# Substitutions in a nanobody against FliS

The target was the flagellar secretion chaperone FliS from Borreliaceae.

Target sequence: MIAKENIYKQTQINTSNPLSILIMLYDKAIQDLKVAKELIQDGNWQNGIKANEKIFHAQEIITELMSTLNFEQGGNISTNLLSIYSFLNKELENVLLKKEIHKIDNVIKQLQILNLAWKKLGKKENNITHNKLGINIVS

Starting nanobody, numbered sequentially along the chain: EVQLVESGGGLVQPGRSLTLSCAASGFTVSDYLMGWYRQAPGKQRELVAAIVGRIIRRADSVKGRFTISRDNAKNSIYLQMNSLRPEDTALYYCAAREPGGFEPYWGQGTQVTVSS

Backbone model:
Amino acid sequence: MIAKENIYKQTQINTSNPLSILIMLYDKAIQDLKVAKELIQDGNWQNGIKANEKIFHAQEIITELMSTLNFEQGGNISTNLLSIYSFLNKELENVLLKKEIHKIDNVIKQLQILNLAWKKLGKKENNITHNKLGINIVS
Amino acid sequence: EVQLVESGGGLVQPGRSLTLSCAASGFTVSDYLMGWYRQAPGKQRELVAAIVGRIIRRADSVKGRFTISRDNAKNSIYLQMNSLRPEDTALYYCAAREPGGFEPYWGQGTQVTVSS
């Protein structure tokens, strides 16, 4: 449940990271998982080890996203994001422990959807109300 | 069947402390996103604190005063409430979500009243 004008307000309420850092974290996690997927498809055991390292790093990034959620006026958005992030980390755990490789694609897709939404929000508000929405780029 | 049973509410004076407990059954609390919510009269229900894995998040209004914790052996979560204020008066709910779920399971709630 997100109204357009509330998304920027919810970004400040829902996370302490500046929007640009948030987008960069998403991009890093997505890239790690894409590299992991390619390494797994190559099939040798050394690439399997490197793939696991990439998956673990993506999990660390998602955990950072969870730890920076802001609940001051949070309502459902912050709790929904926390729920989504915890699910994505659990899916990646299943890749690592249960070899459920197909789950990597779904995690990438979900991160891409969220990342695109954040990017669209940044473009819309950058020219009009960036400072008034209180996104804290310095901290 | 998922069940959440809150306890520990009551009437307390401002400045005092209270501990709420939520006993869970039908699932393992360490696998779920667990939280405490509250609803004051005439207001919307709001998140007070949440715990999932090692991540703890708290509303700014209770930061420094309230602490959520989890005891996996007892399959329970707790809310330690210190320095209570009249504005903390509310019905406090335990909530549980599967990771990725949007609809929480709710307890029945336990009343906390802070009044002189």

Every structure and effect on binding described here was computed, not measured.

## R57Y+P99E

With R57Y+P99E, predicted affinity fell far below that of the starting design, the initial reference. The binder's R57, in CDR2, had hydrogen-bonded to the backbone of target S67 and L69 and rested against target F71. P99, in CDR3, had lain against target S86 and F87. The variant could not be placed reliably on FliS, and neither substitution could be blamed individually.

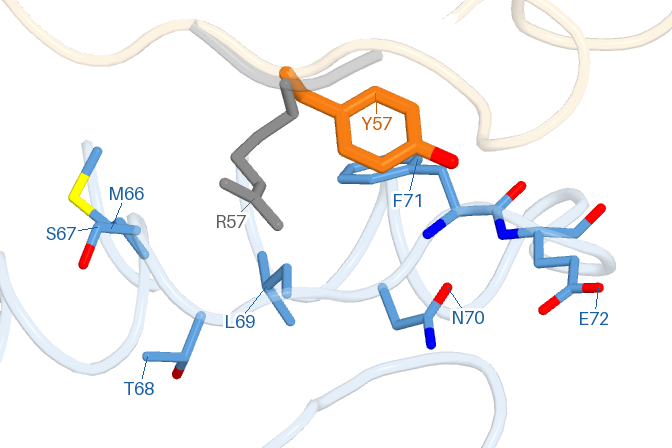
R57Y overlaid on the reference pose, with the old side chain in gray, the new one in orange and target residues, including S67, L69 and F71, in blue. Here and below, any dashes link polar atoms that lie close in one sampled model; a bond that most other predictions lack is treated as absent in the text.

## R57Q

R57Q alone ranked lower than the reference. Glutamine can donate hydrogen bonds but is shorter than arginine and uncharged, so it may have been a poorer partner for the target backbone at S67 and L69. Its own contacts remained uncertain.

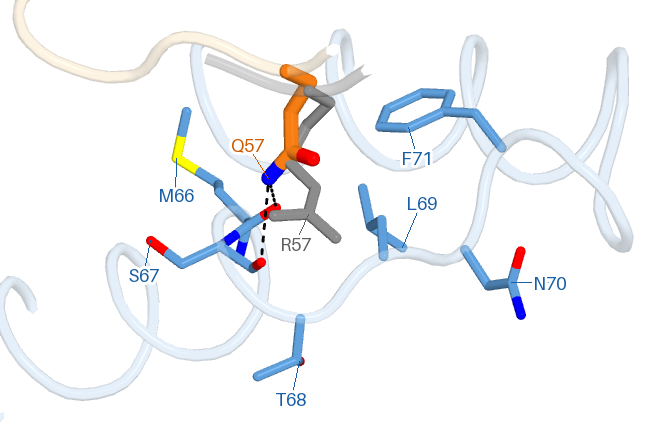
R57Q beside target S67, L69 and F71.

## R57L+R97S

R57L+R97S was predicted to bind much more weakly. Leucine's side chain could not replace the hydrogen bonds of R57, while serine was far shorter than R97, the CDR3 residue that had hydrogen-bonded to target T79 and N80. No dependable complex emerged, and the two effects could not be separated.

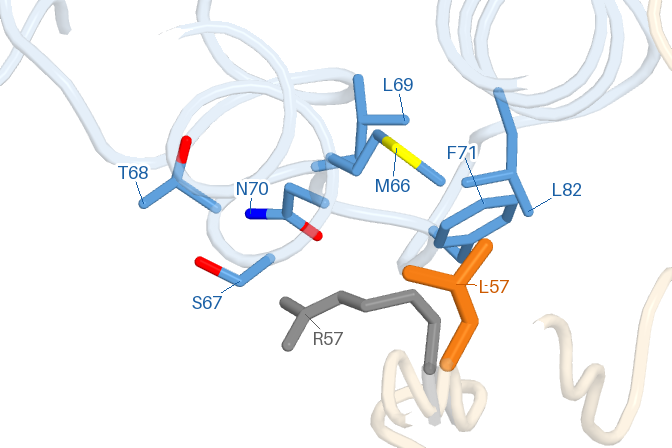
R57L overlaid on the reference pose near target S67, L69 and F71.

## L33W+G100T

The pair L33W+G100T came out far behind in the prediction. L33, in CDR1, had nestled against target L82 and S83, and the backbone of G100, in CDR3, had hydrogen-bonded to that same serine. Added bulk at either position might have crowded this close approach, although the model was too uncertain to show it.

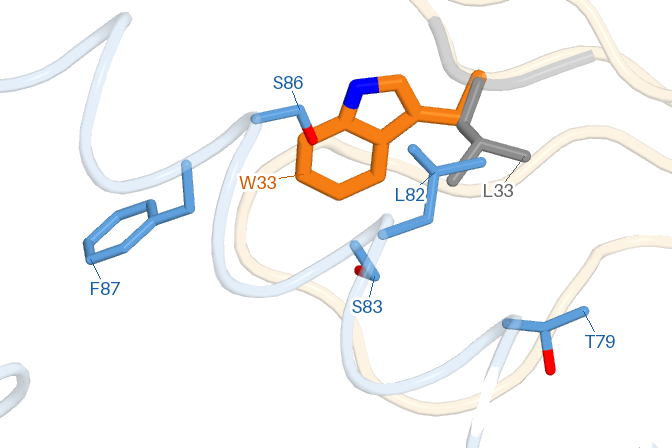
L33W overlaid on the reference pose near target L82 and S83.

## R57K

R57K left predicted affinity about the same and was not adopted. Lysine kept the hydrogen bonds to the backbone of target S67 and L69, stayed against F71 and also leaned on L69. Backbone carbonyl oxygens carry a partial negative charge, which plausibly explains why either long, positive side chain suited this site.

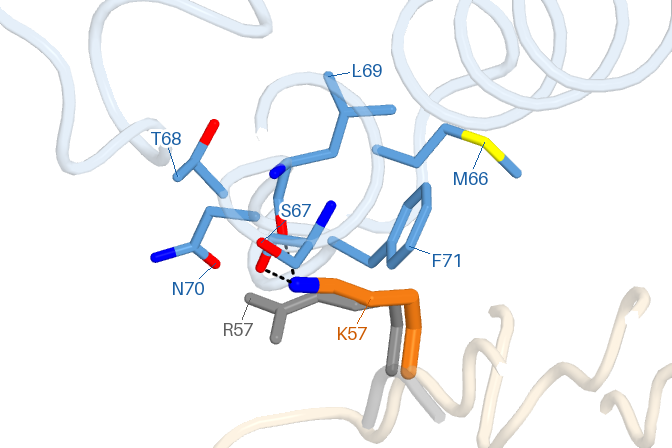
R57K with target S67, L69 and F71.

## A59Y

A59Y, in CDR2, was predicted to weaken binding. The alanine had made no consistent contact with FliS, and the variant had no trustworthy pose, so the contacts did not explain the drop.

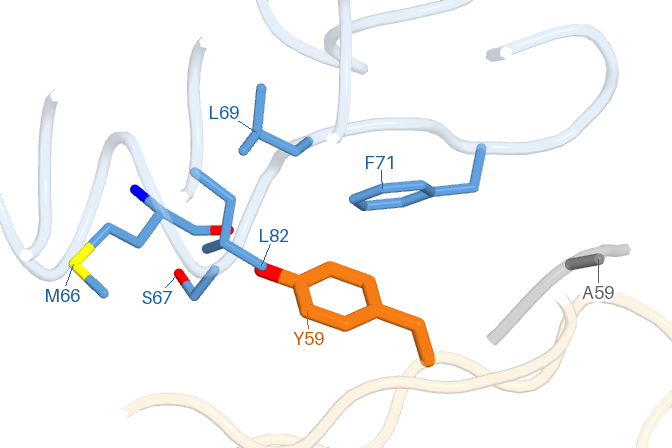
A59Y overlaid on the reference pose near target L69 and F71.

## R97Y+F102N

Predicted affinity fell sharply with R97Y+F102N. In CDR3, this removed both the arginine bonded to target T79 and N80 and the phenylalanine covering target N80 and I84. Small, polar asparagine is an unlikely replacement for a ring beside isoleucine, but its share of the loss was unknown and the new contacts were unresolved.

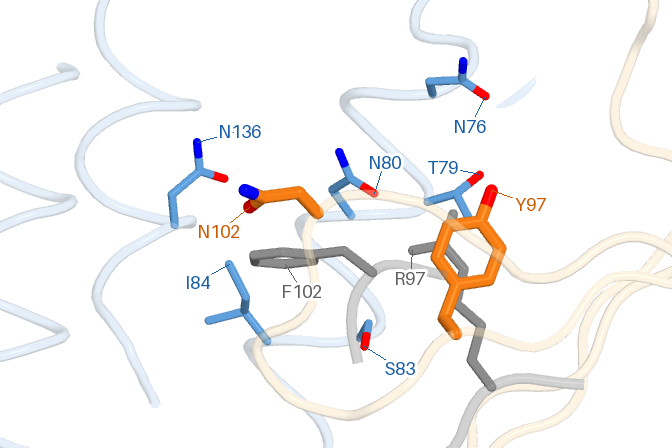
R97Y+F102N near target T79, N80 and I84.

## R97Q

On its own, R97Q ranked far lower. It exchanged the arginine that reached target T79 and N80 for a shorter, neutral amide. This showed that the position was sensitive, but without a reliable structure it did not establish that arginine's hydrogen bonds were the reason.

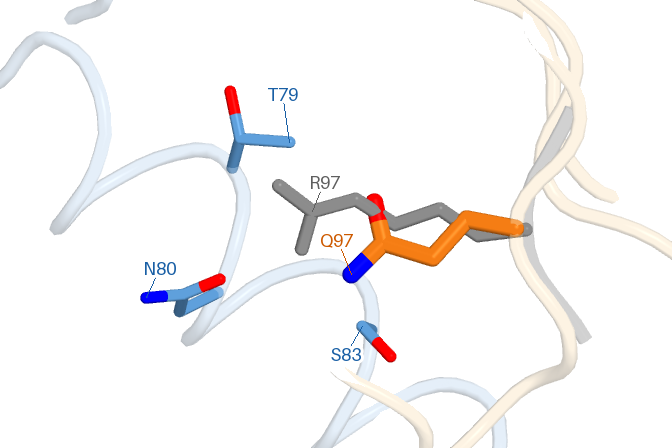
R97Q beside target T79, N80 and S83.

## R57W+G101Q

R57W+G101Q was predicted to weaken binding greatly. Tryptophan put a rigid, uncharged ring where arginine had met the target backbone. Glutamine replaced a CDR3 glycine whose backbone had hydrogen-bonded to target S83, possibly altering the loop's shape. Either could have mattered, and no convincing pose was found.

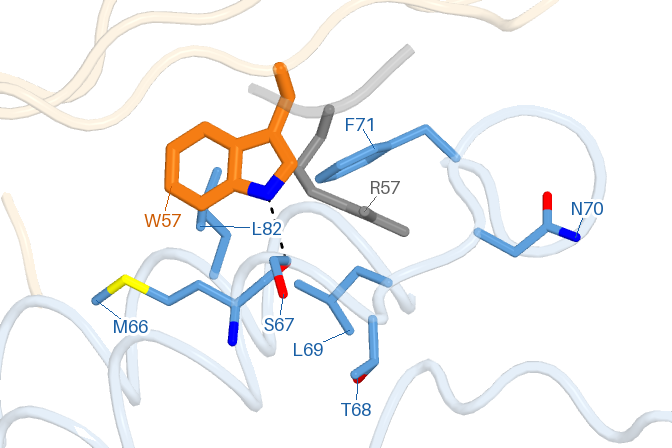
R57W near target S67, L69 and F71.

## R57M

R57M came out far behind in the prediction, with no well-defined complex. Methionine is long and flexible but has neither a charge nor a side-chain donor for the backbone of target S67 and L69. Set beside the lysine result, this suggested that reach alone was insufficient.

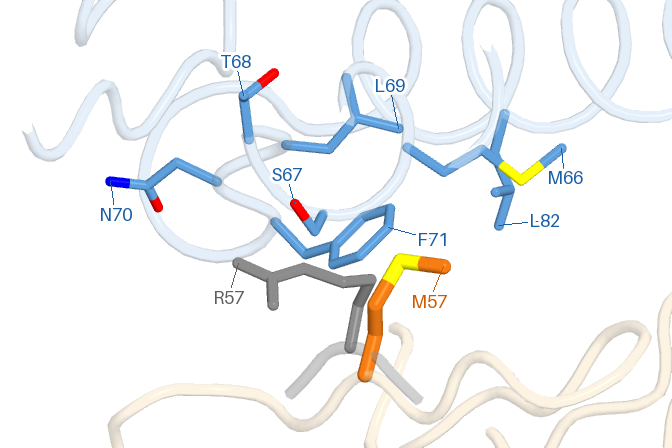
R57M with target S67, L69 and F71.

## R97T+G100S

The R97T+G100S variant ranked much lower. Threonine replaced the arginine at target T79 and N80, while serine may have restricted the glycine backbone that met target S83. Glycine can adopt conformations that other residues find costly, but the uncertain model and paired substitutions left that explanation untested.

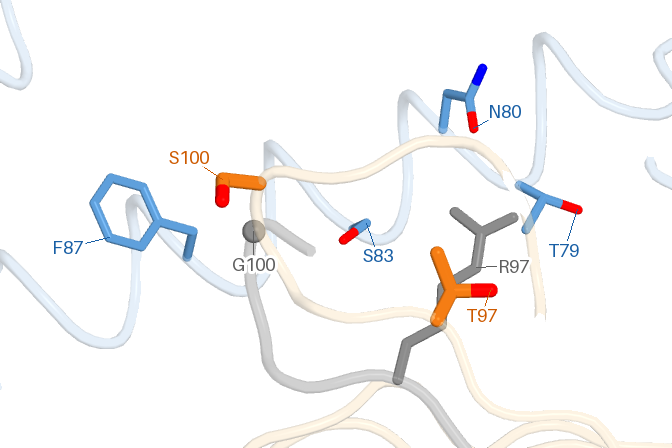
R97T+G100S near target T79, N80 and S83.

## R97S

With R97S alone, predicted affinity fell steeply. Arginine's contacts with target T79 and N80 had no identifiable replacement, because the variant could not be positioned with confidence. Like glutamine, serine was a poor polar substitute in the starting design, which remained the reference.

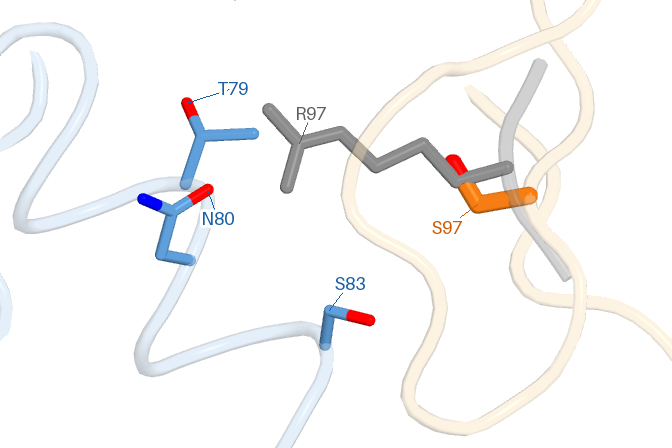
R97S beside target T79, N80 and S83.

## R57K+R97I

R57K+R97I was predicted to bind more tightly and became the reference. K57 retained the hydrogen bonds to the backbone of target S67 and L69 and also reached that of M66. I97 gave up arginine's hydrogen bonds and only grazed target T79 and S83.

Because R57K alone had been neutral, the gain seemed to require isoleucine, by itself or together with lysine. Its faint contacts did not explain why, but arginine was evidently not essential at binder position 97.

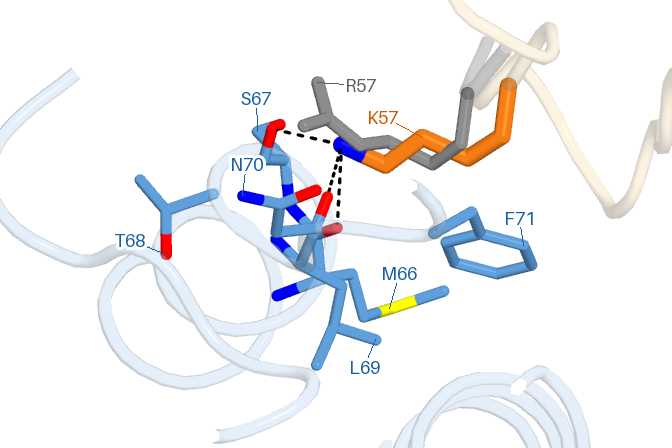
R57K with target M66, S67, L69 and F71.

## D31Y

D31Y, in CDR1, ranked lower than the new reference. There, the aspartate had formed a salt bridge with target K90. Tyrosine still lay against that lysine, but uncharged contact apparently did not make up for the lost charge pair.

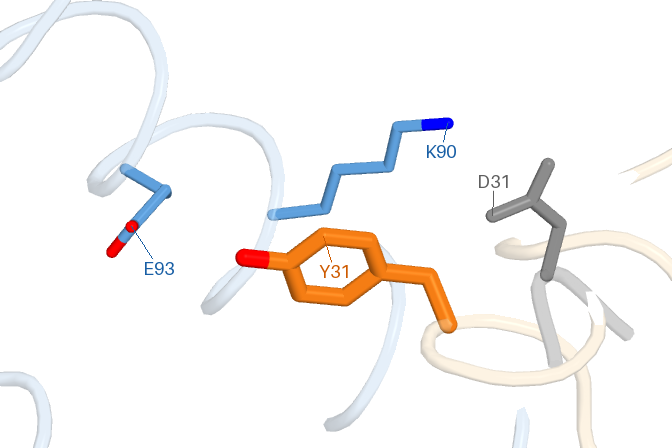
D31Y near target K90 and E93.

## L33W+I55Y

L33W+I55Y was predicted to bind far more weakly, and its placement was uncertain. L33 had contacted target L82 and S83, and I55, in CDR2, had contacted target M66. Larger aromatic side chains may have fitted these helical surfaces poorly. Both variants containing L33W fared badly, though neither isolated it.

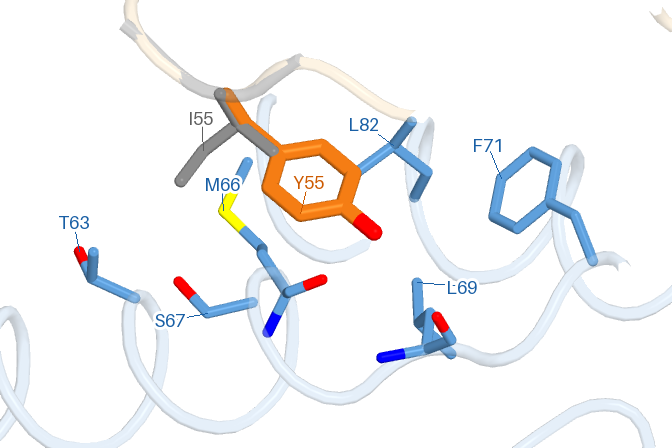
I55Y overlaid on the reference pose near target T63, M66 and S67.

## I97Q+P99L

I97Q+P99L came out about level in the prediction, so the reference stood. Q97 hydrogen-bonded to target N80 and touched S83, while L99 settled against target S86 and F87, replacing a proline that made only glancing contacts in this reference. Elsewhere, binder K57 no longer leaned on target L69.

Gains and losses may have cancelled. Glutamine at position 97 had been very costly in the starting design, so its effect appeared to depend on the surrounding sequence.

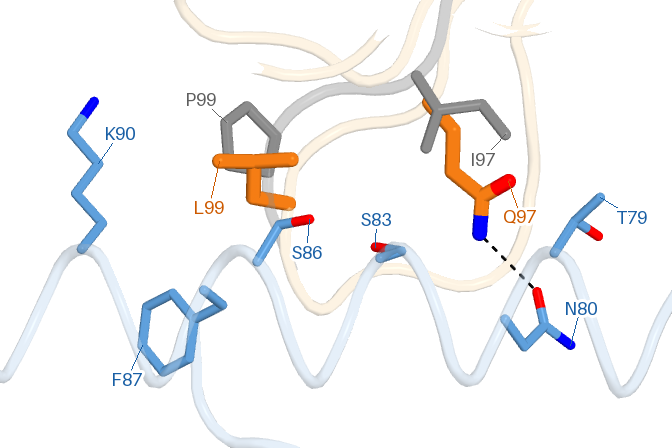
I97Q+P99L near target N80, S83, S86 and F87.

## P99F

Predicted affinity rose with P99F, which was carried forward. Where proline had just brushed target S83, F87 and K90, phenylalanine lay against S86, F87 and K90. Its broad ring probably covered this helical patch better, since both an aromatic neighbour and the hydrocarbon stem of a lysine offer nonpolar surface.

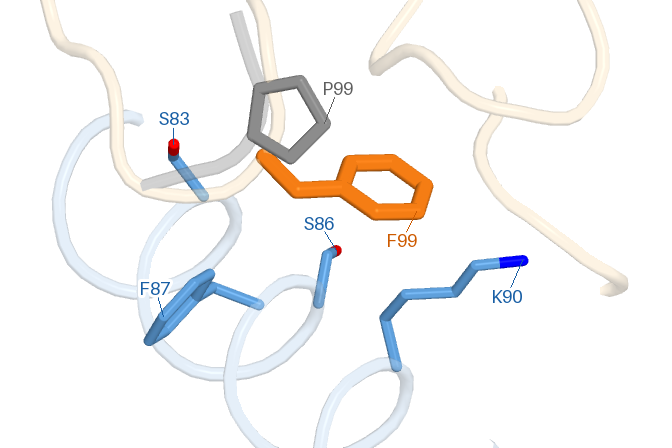
P99F beside target S86, F87 and K90.

## A50L

A50L, in CDR2, was predicted to strengthen binding and was kept. Alanine had made no lasting contact, whereas leucine reached target F71. The added hydrophobic contact seemed to outweigh the loss of packing between binder K57 and target L69, whose hydrogen bond remained.

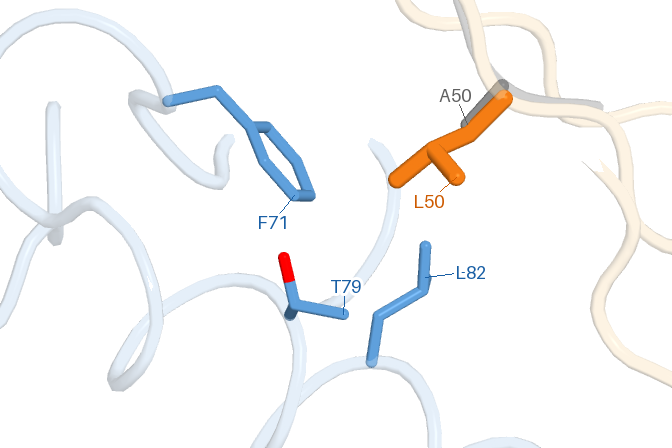
A50L near target F71, T79 and L82.

## A50L+R57K+R97I+P99F

The best design overall carried A50L+R57K+R97I+P99F. It ranked far higher than the start, and its interface was predicted with confidence.

Final sequence: EVQLVESGGGLVQPGRSLTLSCAASGFTVSDYLMGWYRQAPGKQRELVALIVGRIIKRADSVKGRFTISRDNAKNSIYLQMNSLRPEDTALYYCAAIEFGGFEPYWGQGTQVTVSS

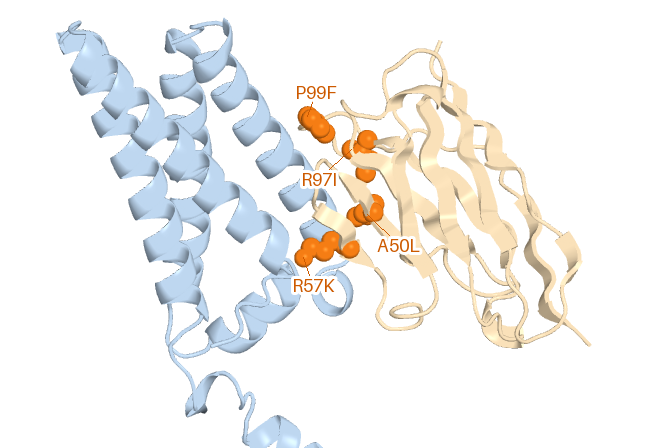
The whole final complex, with FliS in pale blue, the nanobody in pale orange and the side chains that differ from the start as orange spheres.

## What the predictions favored against FliS

The predictions favored a long, positive hydrogen-bond donor, lysine or arginine, at binder position 57, facing the backbone of target S67 and L69. They also favored leucine at 50 against target F71, phenylalanine at 99 against target S86, F87 and K90, and aspartate over tyrosine at 31, near target K90. Position 97 depended on context, with isoleucine doing well alongside K57.

The rest of the modelled interface included binder L33 and V52 on target L82, binder L47 on target F71, binder I55 on target M66 and S67, and binder F102 on target N80 and I84. The backbone of binder E98, G100 and G101 hydrogen-bonded to target S83.

The predictions argued against uncharged residues at binder position 57, tyrosine at 59, and serine or glutamine as a lone replacement for R97. Enlarging L33, I55 or the glycines at 100 and 101, putting glutamate at 99, or making F102 polar also looked risky, though those substitutions were tested only in pairs.